# Fitting a helical minibinder to a WapI family immunity protein

A surface that mixes glutamates with aromatic rings poses a chemical problem. Carboxylates that lose their water need polar partners, while rings pair well with nonpolar surface. Here an 82-residue minibinder meets such a site on a WapI family immunity protein from Gammaproteobacteria. All structures and binding effects below are computed, not measured.

Target sequence: MHNMQIVKIGLNSEFLKLEIPSEFSSEGWAQISAEINTNNFHGNISPWIEDADVYNFFNSLEELYKSLKGTASFEPREEQFTFKLEAKSGGHIEVAGAAWSEACYGSKLEFCFLLDQTFLSEPLKRLELLVSQLKANA

Starting binder: SFRRQVSDLAERYRHVKQRLSRAQAYADSLERQLAAAAGGSRRVRQRLERQLRRAQKFIRLYQRRLRRIADRFEEVMAEHAQ

In silico complex, binder last:
């Protein structure tokens, strides 16, 4: 009976999607669902992340959205699913990252796609809600 | 509850221990491949060395995580005894 928040970046056939529980373990860890779909490639993995990974990504995404400069990064220490959003000219955002079939080794899917900065508002709102829930549940 | 805390900690301990064991086995395999590649292609040896460094990084991470879980277990036991 875990409440899950869905953070989706991108749309249609080019997106990544995180399903993140609003409650982490007492050590600050949670297993999430991470889905990547791009250019005839699809991956779905269940990495473990730390609550700080959510806070750090939210803070950097908020800054990226407000300034339209720099990068926002999701970089859990296990590196099973990582990505960065980088501001480009013309209001474009480049999403680039990697998904490993296992945390230490295995198959690697590297991905890259573009989106318009206007599509960042929804995932930012979902992350903001998630951060609020994580703090209330801590 | 105390029982749920202990159960959750035990489950996470087993999970991290499995990942550590897999990383150690992978590192052992890479060391054997490096030994077999002695005097061979530099490109192959450099690739294996990068993979080995990555495996060793995760071995250290998992060892630290196991220590944190063990510490947390001791804290939970001490709180329950009060």
């Amino acid at each position: 009976m875990h409440n899950m928040q869905i953070v989706k970046i991108g749309l249609n056939s080019e997106f990544l999607k995180l399903e993140i529980p609003s409650e982490f373990s007492s050590e600050g860890w949670a297993q999430i669902s991470a889905e990547i779909n791009t250019n005839n490639f699809h991956g779905n993995i269940s990495p473990w992340i730390e609550d700080a990974d959510v806070y750090n990504f939210f803070n950097s995404l908020e800054e990226l959205y407000k300034s339209l400069k720099g990068t926002a990064s999701f970089e859990p220490r296990e590196e099973q699913f990582t990505f960065k959003l980088e501001a480009k000219s013309g209001g474009h955002i480049e999403v680039a990252g990697a998904a490993w079939s296992e945390a230490c080794y295995g198959s690697k899917l590297e991905f890259c796609f573009l989106l318009d900065q206007t599509f960042l508002s929804e995932p930012l709102k979902r992350l903001e809600l998630l951060v609020s829930q994580l703090k209330a549940n801590a | 509850s105390f029982r749920r805390q202990v159960s959750d900690l035990a489950e996470r301990y087993r999970h991290v221990k499995q990942r550590l064991s897999r990383a150690q086995a992978y590192a052992d395999s890479l060391e054997r491949q490096l030994a077999a590649a002695a005097g061979g292609s530099r490109r192959v040896r450099q690739r294996l060395e990068r993979q080995l460094r990555r495996a060793q990084k995760f071995i250290r991470l998992y060892q630290r995580r196991l220590r944190r879980i063990a510490d947390r277990f001791e804290e939970v036991m001490a709180e329950h005894a009060q």

The target's loops present E27, E78 and E79 beside a basic R77, while its strands supply W29, W48 and W100. The binder faces them with two helices. Each step edits the best binder so far, called the parent sequence, and is compared with it.

## 1. L61V and I69A

On helix 2, binder L61 rests against target R77 and E78, and binder I69 against target W29. Should the binder carry L61V and I69A, its predicted affinity will fall. No reliable complex emerges. Both edits trim nonpolar side chains, which may loosen the packing.

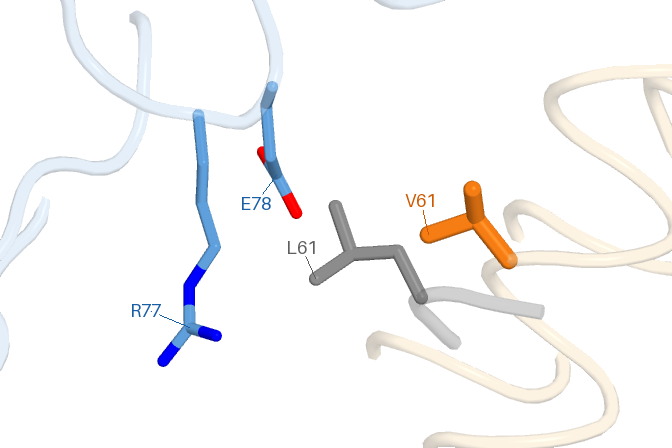
L61V beside target R77 and E78, with the old side chain gray, the new one orange and target residues blue. Only one of the repeated predictions is pictured each time, with dashes for its possible hydrogen bonds; some don't hold up in repeat predictions, and the text doesn't count them.

## 2. R22F, K57L and L61V

Binder R22, on helix 1, lies against target Y105, and binder K57 forms a salt bridge with target E79. Both become nonpolar, while L61 again shortens. The predicted affinity class is severely compromised, and the binder's placement is uncertain. Leucine cannot pair with a carboxylate, which may add to any packing loss.

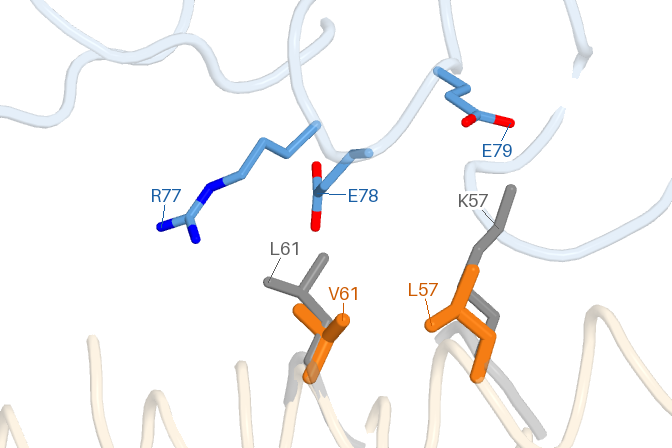
L61V and K57L, overlaid on the parent's pose, near target R77, E78 and E79.

## 3. F58Y, L61Y and R65I

Binder F58, next to the site of L61, packs against target E78, E79 and C104. Binder R65 touches target W29 and bridges to E50 and E78, but sits near the like-charged R77. The three substitutions are roughly neutral for predicted affinity, so the parent sequence stays.

Y58 adds hydrogen bonds to target E79 and the E78 backbone, Y61 still covers target R77, and I65 makes no lasting contact. New hydrogen bonds and relieved repulsion may offset the lost salt bridges.

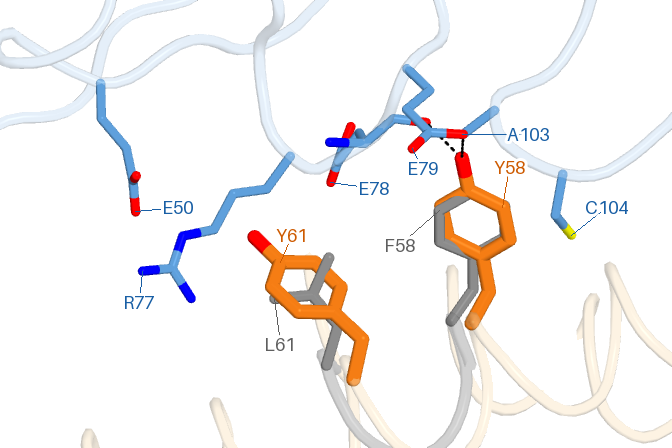
F58Y and L61Y near target R77, E78, E79 and C104.

## 4. R54Y, F58D and R65N

Binder R54 pairs with target E79 and leans on W100, while F58 and R65 both reach target E78. Modeling suggests that, upon these edits, the binder loses much of its affinity. No dependable pose results. Removing two cations and placing aspartate beside glutamates plausibly turns attraction into repulsion.

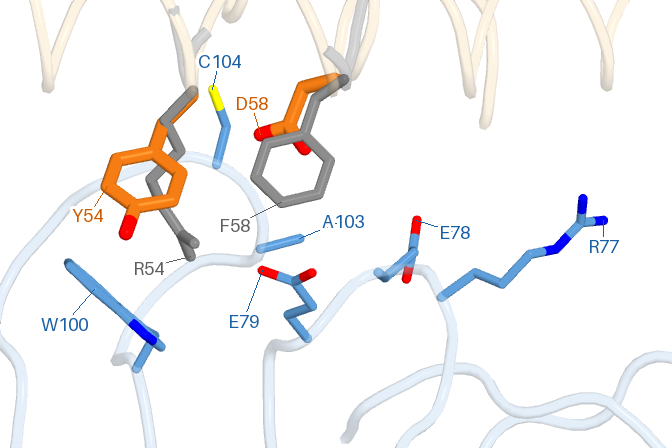
F58D and R54Y, overlaid on the parent's pose, near target E78, E79 and W100.

## 5. R22M and K57R

Binder R22 contacts target Y105, and K57 pairs with target E79. If the binder undergoes R22M and K57R, the complex is expected to form about as readily, and the parent sequence is retained. M22 still packs on the ring and R57 keeps the salt bridge, so each seems to preserve its predecessor's role.

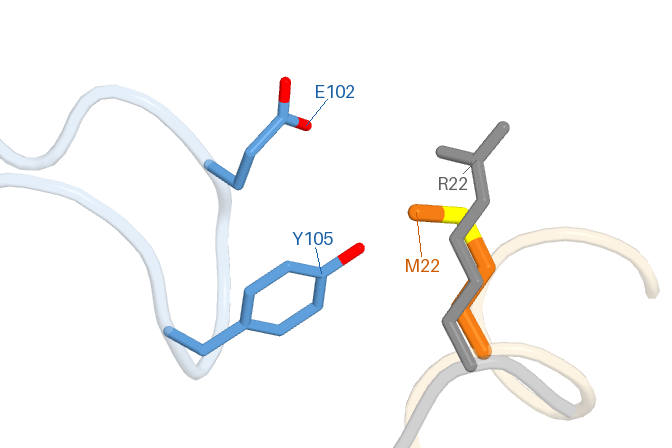
R22M beside target E102 and Y105.

## 6. R19Y, R54I and Y62H

Binder R19 and Y62 hold target E78 by a salt bridge and a hydrogen bond, respectively, while R54 holds target E79. In the presence of these edits, predicted binding appears diminished. The complex is poorly defined, perhaps because both neighboring carboxylates lose partners at once.

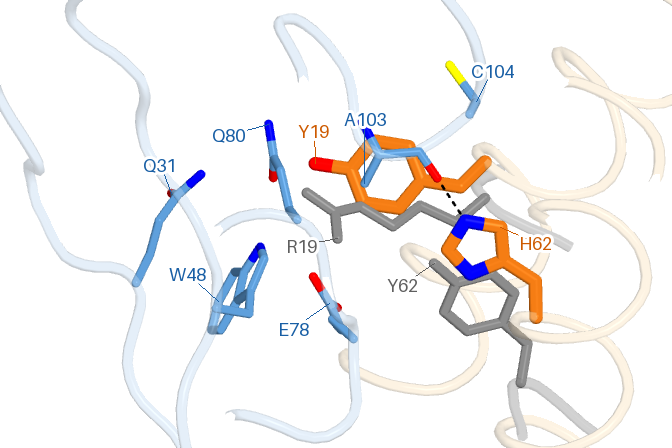
R19Y and Y62H around target W48, E78 and C104.

## 7. A23R, L61V and R72S

Binder A23 grazes target C104, L61 covers target R77 and E78, and R72 brushes target S26 and E27. Should the binder carry these edits, its predicted affinity will fall sharply. No clear pose is found. Arginine may crowd the space that alanine occupies, although L61V recurs here and could share responsibility.

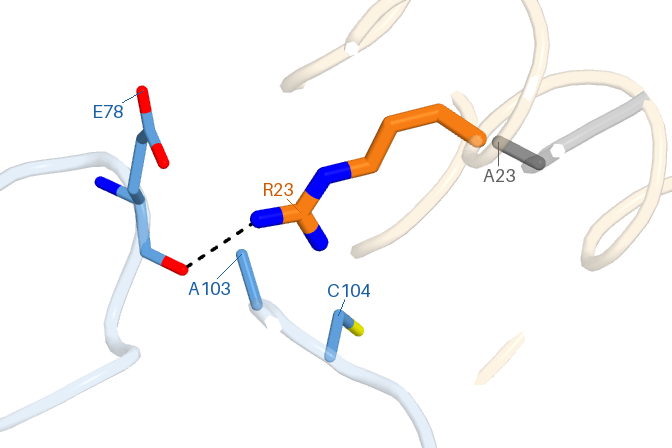
A23R near target E78, A103 and C104.

## 8. Y62R and R72Y

Binder Y62 both packs against and hydrogen bonds to target E78, whereas R72 only skims the target. The computed affinity class for this exchange is compromised, with no trustworthy pose. Together with step 6, this suggests that neither arginine nor histidine readily matches tyrosine's combination of ring and hydroxyl.

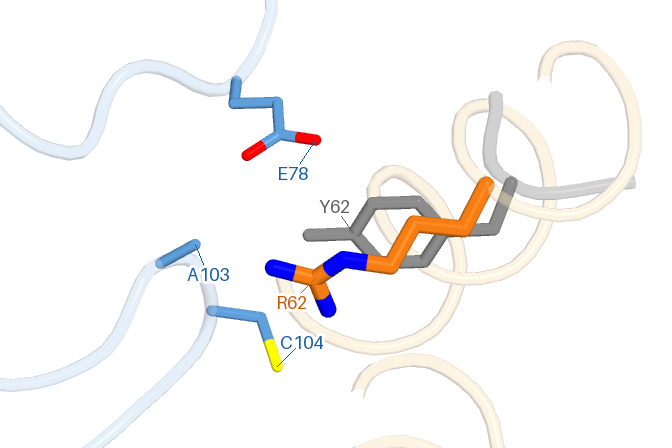
Y62R near target E78, A103 and C104.

## 9. R22V, F58Y and L61E

Binder R22 lies on target Y105, while F58 and L61 flank target E78. These substitutions reduce predicted affinity and leave the binding geometry unresolved. F58Y is tolerated in step 3, so suspicion falls on the others: valine may not reach the ring, and glutamate may repel target E78.

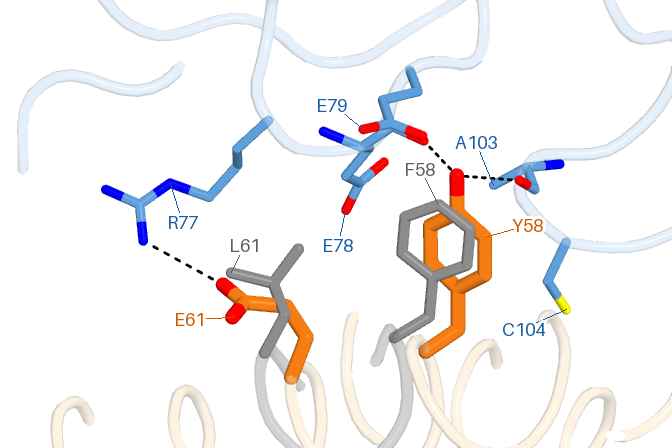
F58Y and L61E near target R77, E78 and E79.

## 10. R12M and R65S

Binder R12 bridges to target E27 and touches S25 and W29. Binder R65 pairs with target E50 and E78, close to R77. Modeling suggests that, upon R12M and R65S, the binder gains affinity. This variant becomes the parent sequence.

M12 packs against target E27 and W29, while S65 only grazes target R77. Binder D8 now hydrogen bonds to target S26, as it also does in step 3. Nonpolar packing and reduced repulsion may outweigh the lost salt bridges, though neither edit is tested alone.

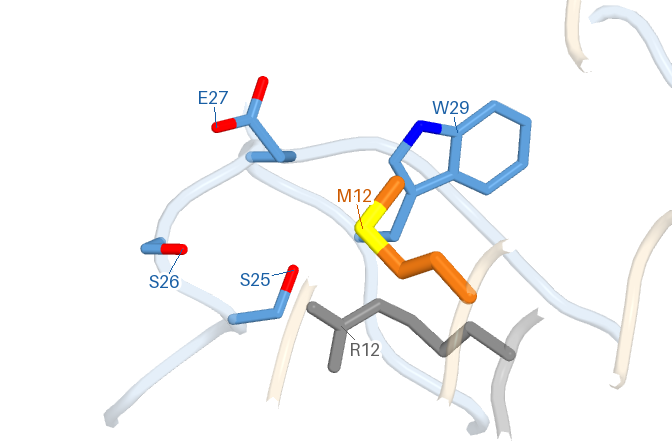
R12M beside target S25, S26, E27 and W29.

## 11. M12A, H15Y and R54F

Binder M12 covers target E27 and W29, H15 rests on target W48, and R54 engages target E79 and W100. If the binder undergoes these edits, the complex is predicted to form less readily.

Y15 keeps the ring contact and adds a hydrogen bond to target E78. However, A12 loses touch, and F54 packs on target W100 and C104 without a salt bridge. The losses apparently outweigh the additions.

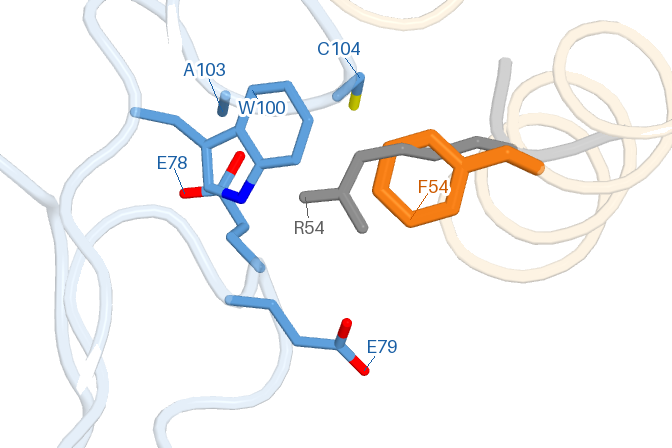
R54F near target E79, W100 and C104.

## 12. R4Q and R54S

In the parent sequence, R4 pairs with target E23 and R54 with target E79. In the presence of R4Q and R54S, predicted binding appears greatly diminished. Neither replacement keeps a stable contact, suggesting that neutral polar groups cannot stand in for these long cations.

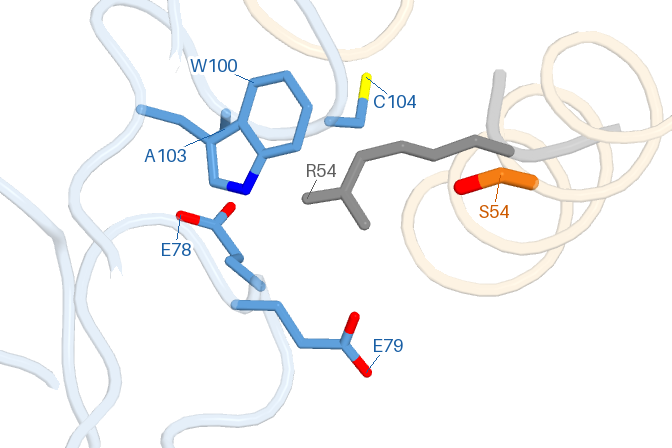
R54S near target E78, E79 and W100.

## 13. D8V and Y26V

On helix 1, binder D8 hydrogen bonds to the side chain and backbone of target S26, and Y26 packs against target Y105. Should the binder carry both valines, its predicted affinity will drop steeply. No convincing complex forms. Valine offers neither hydrogen bonding nor a ring, and it also suits helices poorly.

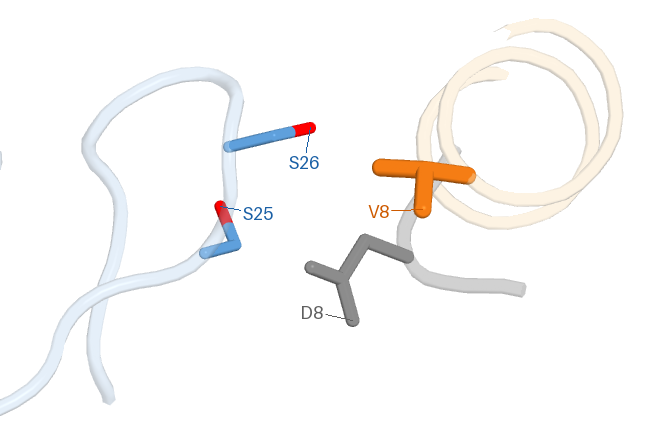
D8V beside target S25 and S26.

## 14. L9K and A23S

Binder L9 packs against target E27, and A23 lightly touches target C104. The predicted affinity class for L9K with A23S is severely compromised. Yet K9 keeps the packing and adds a salt bridge, while S23 still grazes the cysteine. The contacts do not explain this result.

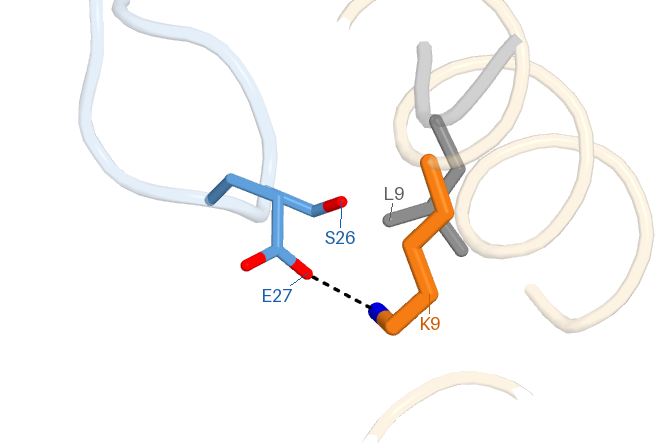
L9K beside target S26 and E27.

## 15. K57R, F58H and R68Y

Binder K57 pairs with target E79, F58 packs on target E78, E79 and C104, and R68 sits near the like-charged target R77. Together, the substitutions enhance predicted affinity, and all three enter the parent sequence.

R57 keeps the salt bridge. H58 hydrogen bonds to the backbone of target E78 and A103 while still touching C104, and Y68 hydrogen bonds to target E27. Since K57R is part of a neutral pair in step 5, the gain may come from backbone recognition and relieved repulsion.

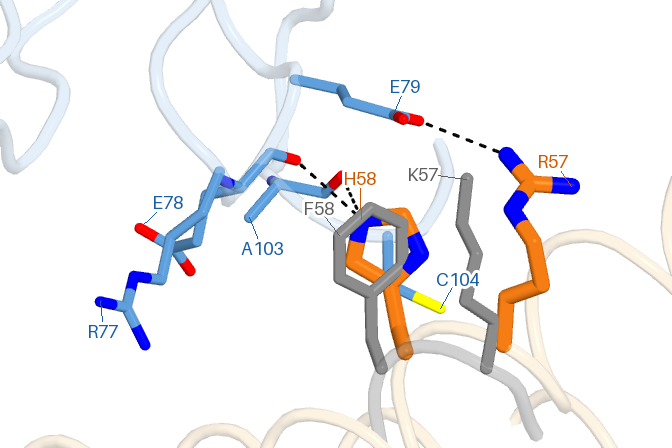
F58H and K57R near target E78, E79, A103 and C104.

## 16. H15L and R72N

Binder H15 lies on target W48, and R72 now forms a salt bridge with target E27. Modeling suggests that, upon H15L and R72N, the binder loses affinity. L15 still packs on the ring, but N72 offers only a hydrogen bond, and binder Y68 loses its own bond to target E27. A weaker hold on that glutamate is a plausible cause.

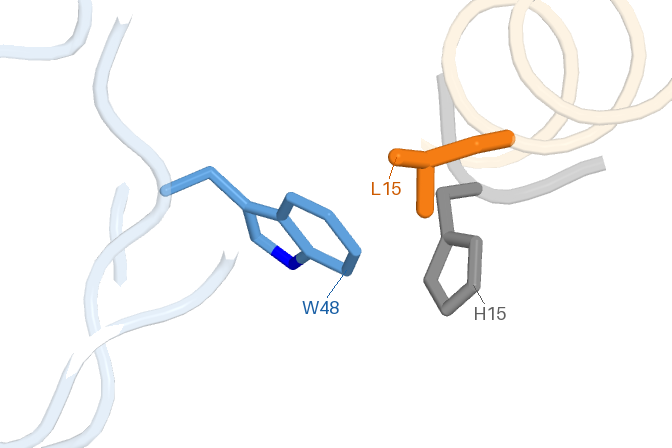
H15L beside target W48.

## 17. R4M, D8S and L61N

Binder R4 engages target E23 and the F24 backbone, D8 holds target S26, and L61 covers target R77 and E78. If the binder undergoes these edits, the complex is expected to form far less readily.

M4 and N61 make only glancing contact, S8 bonds to target S25 instead, and binder H58 loses its backbone hydrogen bonds. Both helices seem to lose their grip.

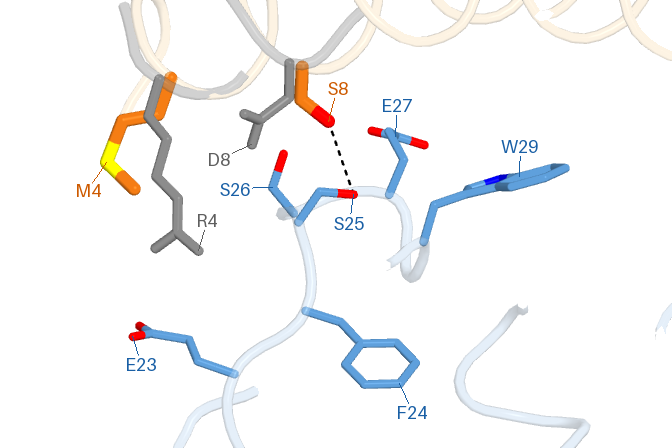
D8S and R4M near target E23, F24, S25 and S26.

## 18. Q5K and Y13L

Binder Q5 only brushes target S26, and Y13 has no persistent target contact. In the presence of Q5K and Y13L, predicted binding appears enhanced, and both edits are kept.

Neither new residue adds a contact. Elsewhere, binder H15 gains a hydrogen bond to target E78, and R22 a salt bridge to target E102. The effect may be indirect, perhaps a small shift of helix 1.

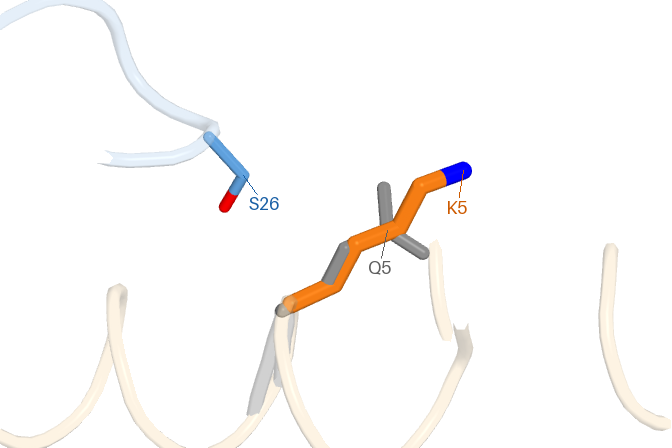
Q5K beside target S26.

## What the predictions favor

The best design comes from step 18 and carries Q5K, R12M, Y13L, K57R, F58H, R65S and R68Y. Its interface is confidently modeled, and its predicted binding is far better than that of the starting binder.

Final binder: SFRRKVSDLAEMLRHVKQRLSRAQAYADSLERQLAAAAGGSRRVRQRLERQLRRAQRHIRLYQRSLRYIADRFEEVMAEHAQ

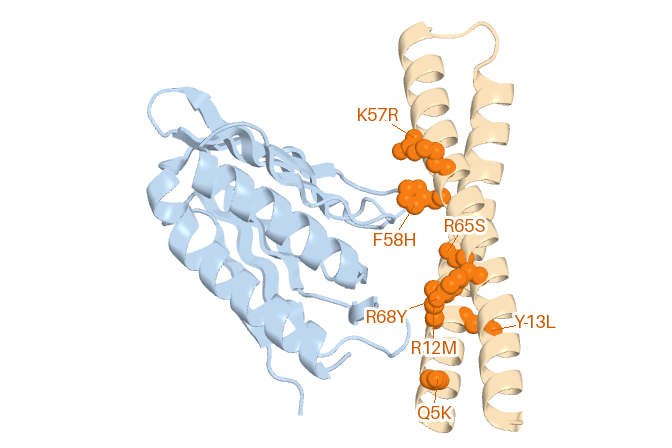
The final complex, with the target pale blue, the binder pale orange and the side chains that differ from the start as orange spheres.

Because the edits come in groups, preferences at single positions remain inferences. The predictions favor arginine at binder positions 4, 19, 54, 57 and 72, facing target E23, E78, E79 and E27. They also favor well-placed hydrogen bonds: binder D8 to target S26, H58 to the target's loop backbone, Y62 to target E78 and Y68 to target E27.

Packing completes the fit, with binder M12 on target W29, H15 on target W48 and Y26 on target Y105. Binder position 61 appears to need a large side chain with ample nonpolar surface, and the best design keeps leucine at 9 and alanine at 23.

The predictions argue against acids at binder positions 58 and 61, shortening L61, and replacing R54. Positive charge is not favored everywhere: near target R77, the preferred design has neutral residues at binder positions 65 and 68.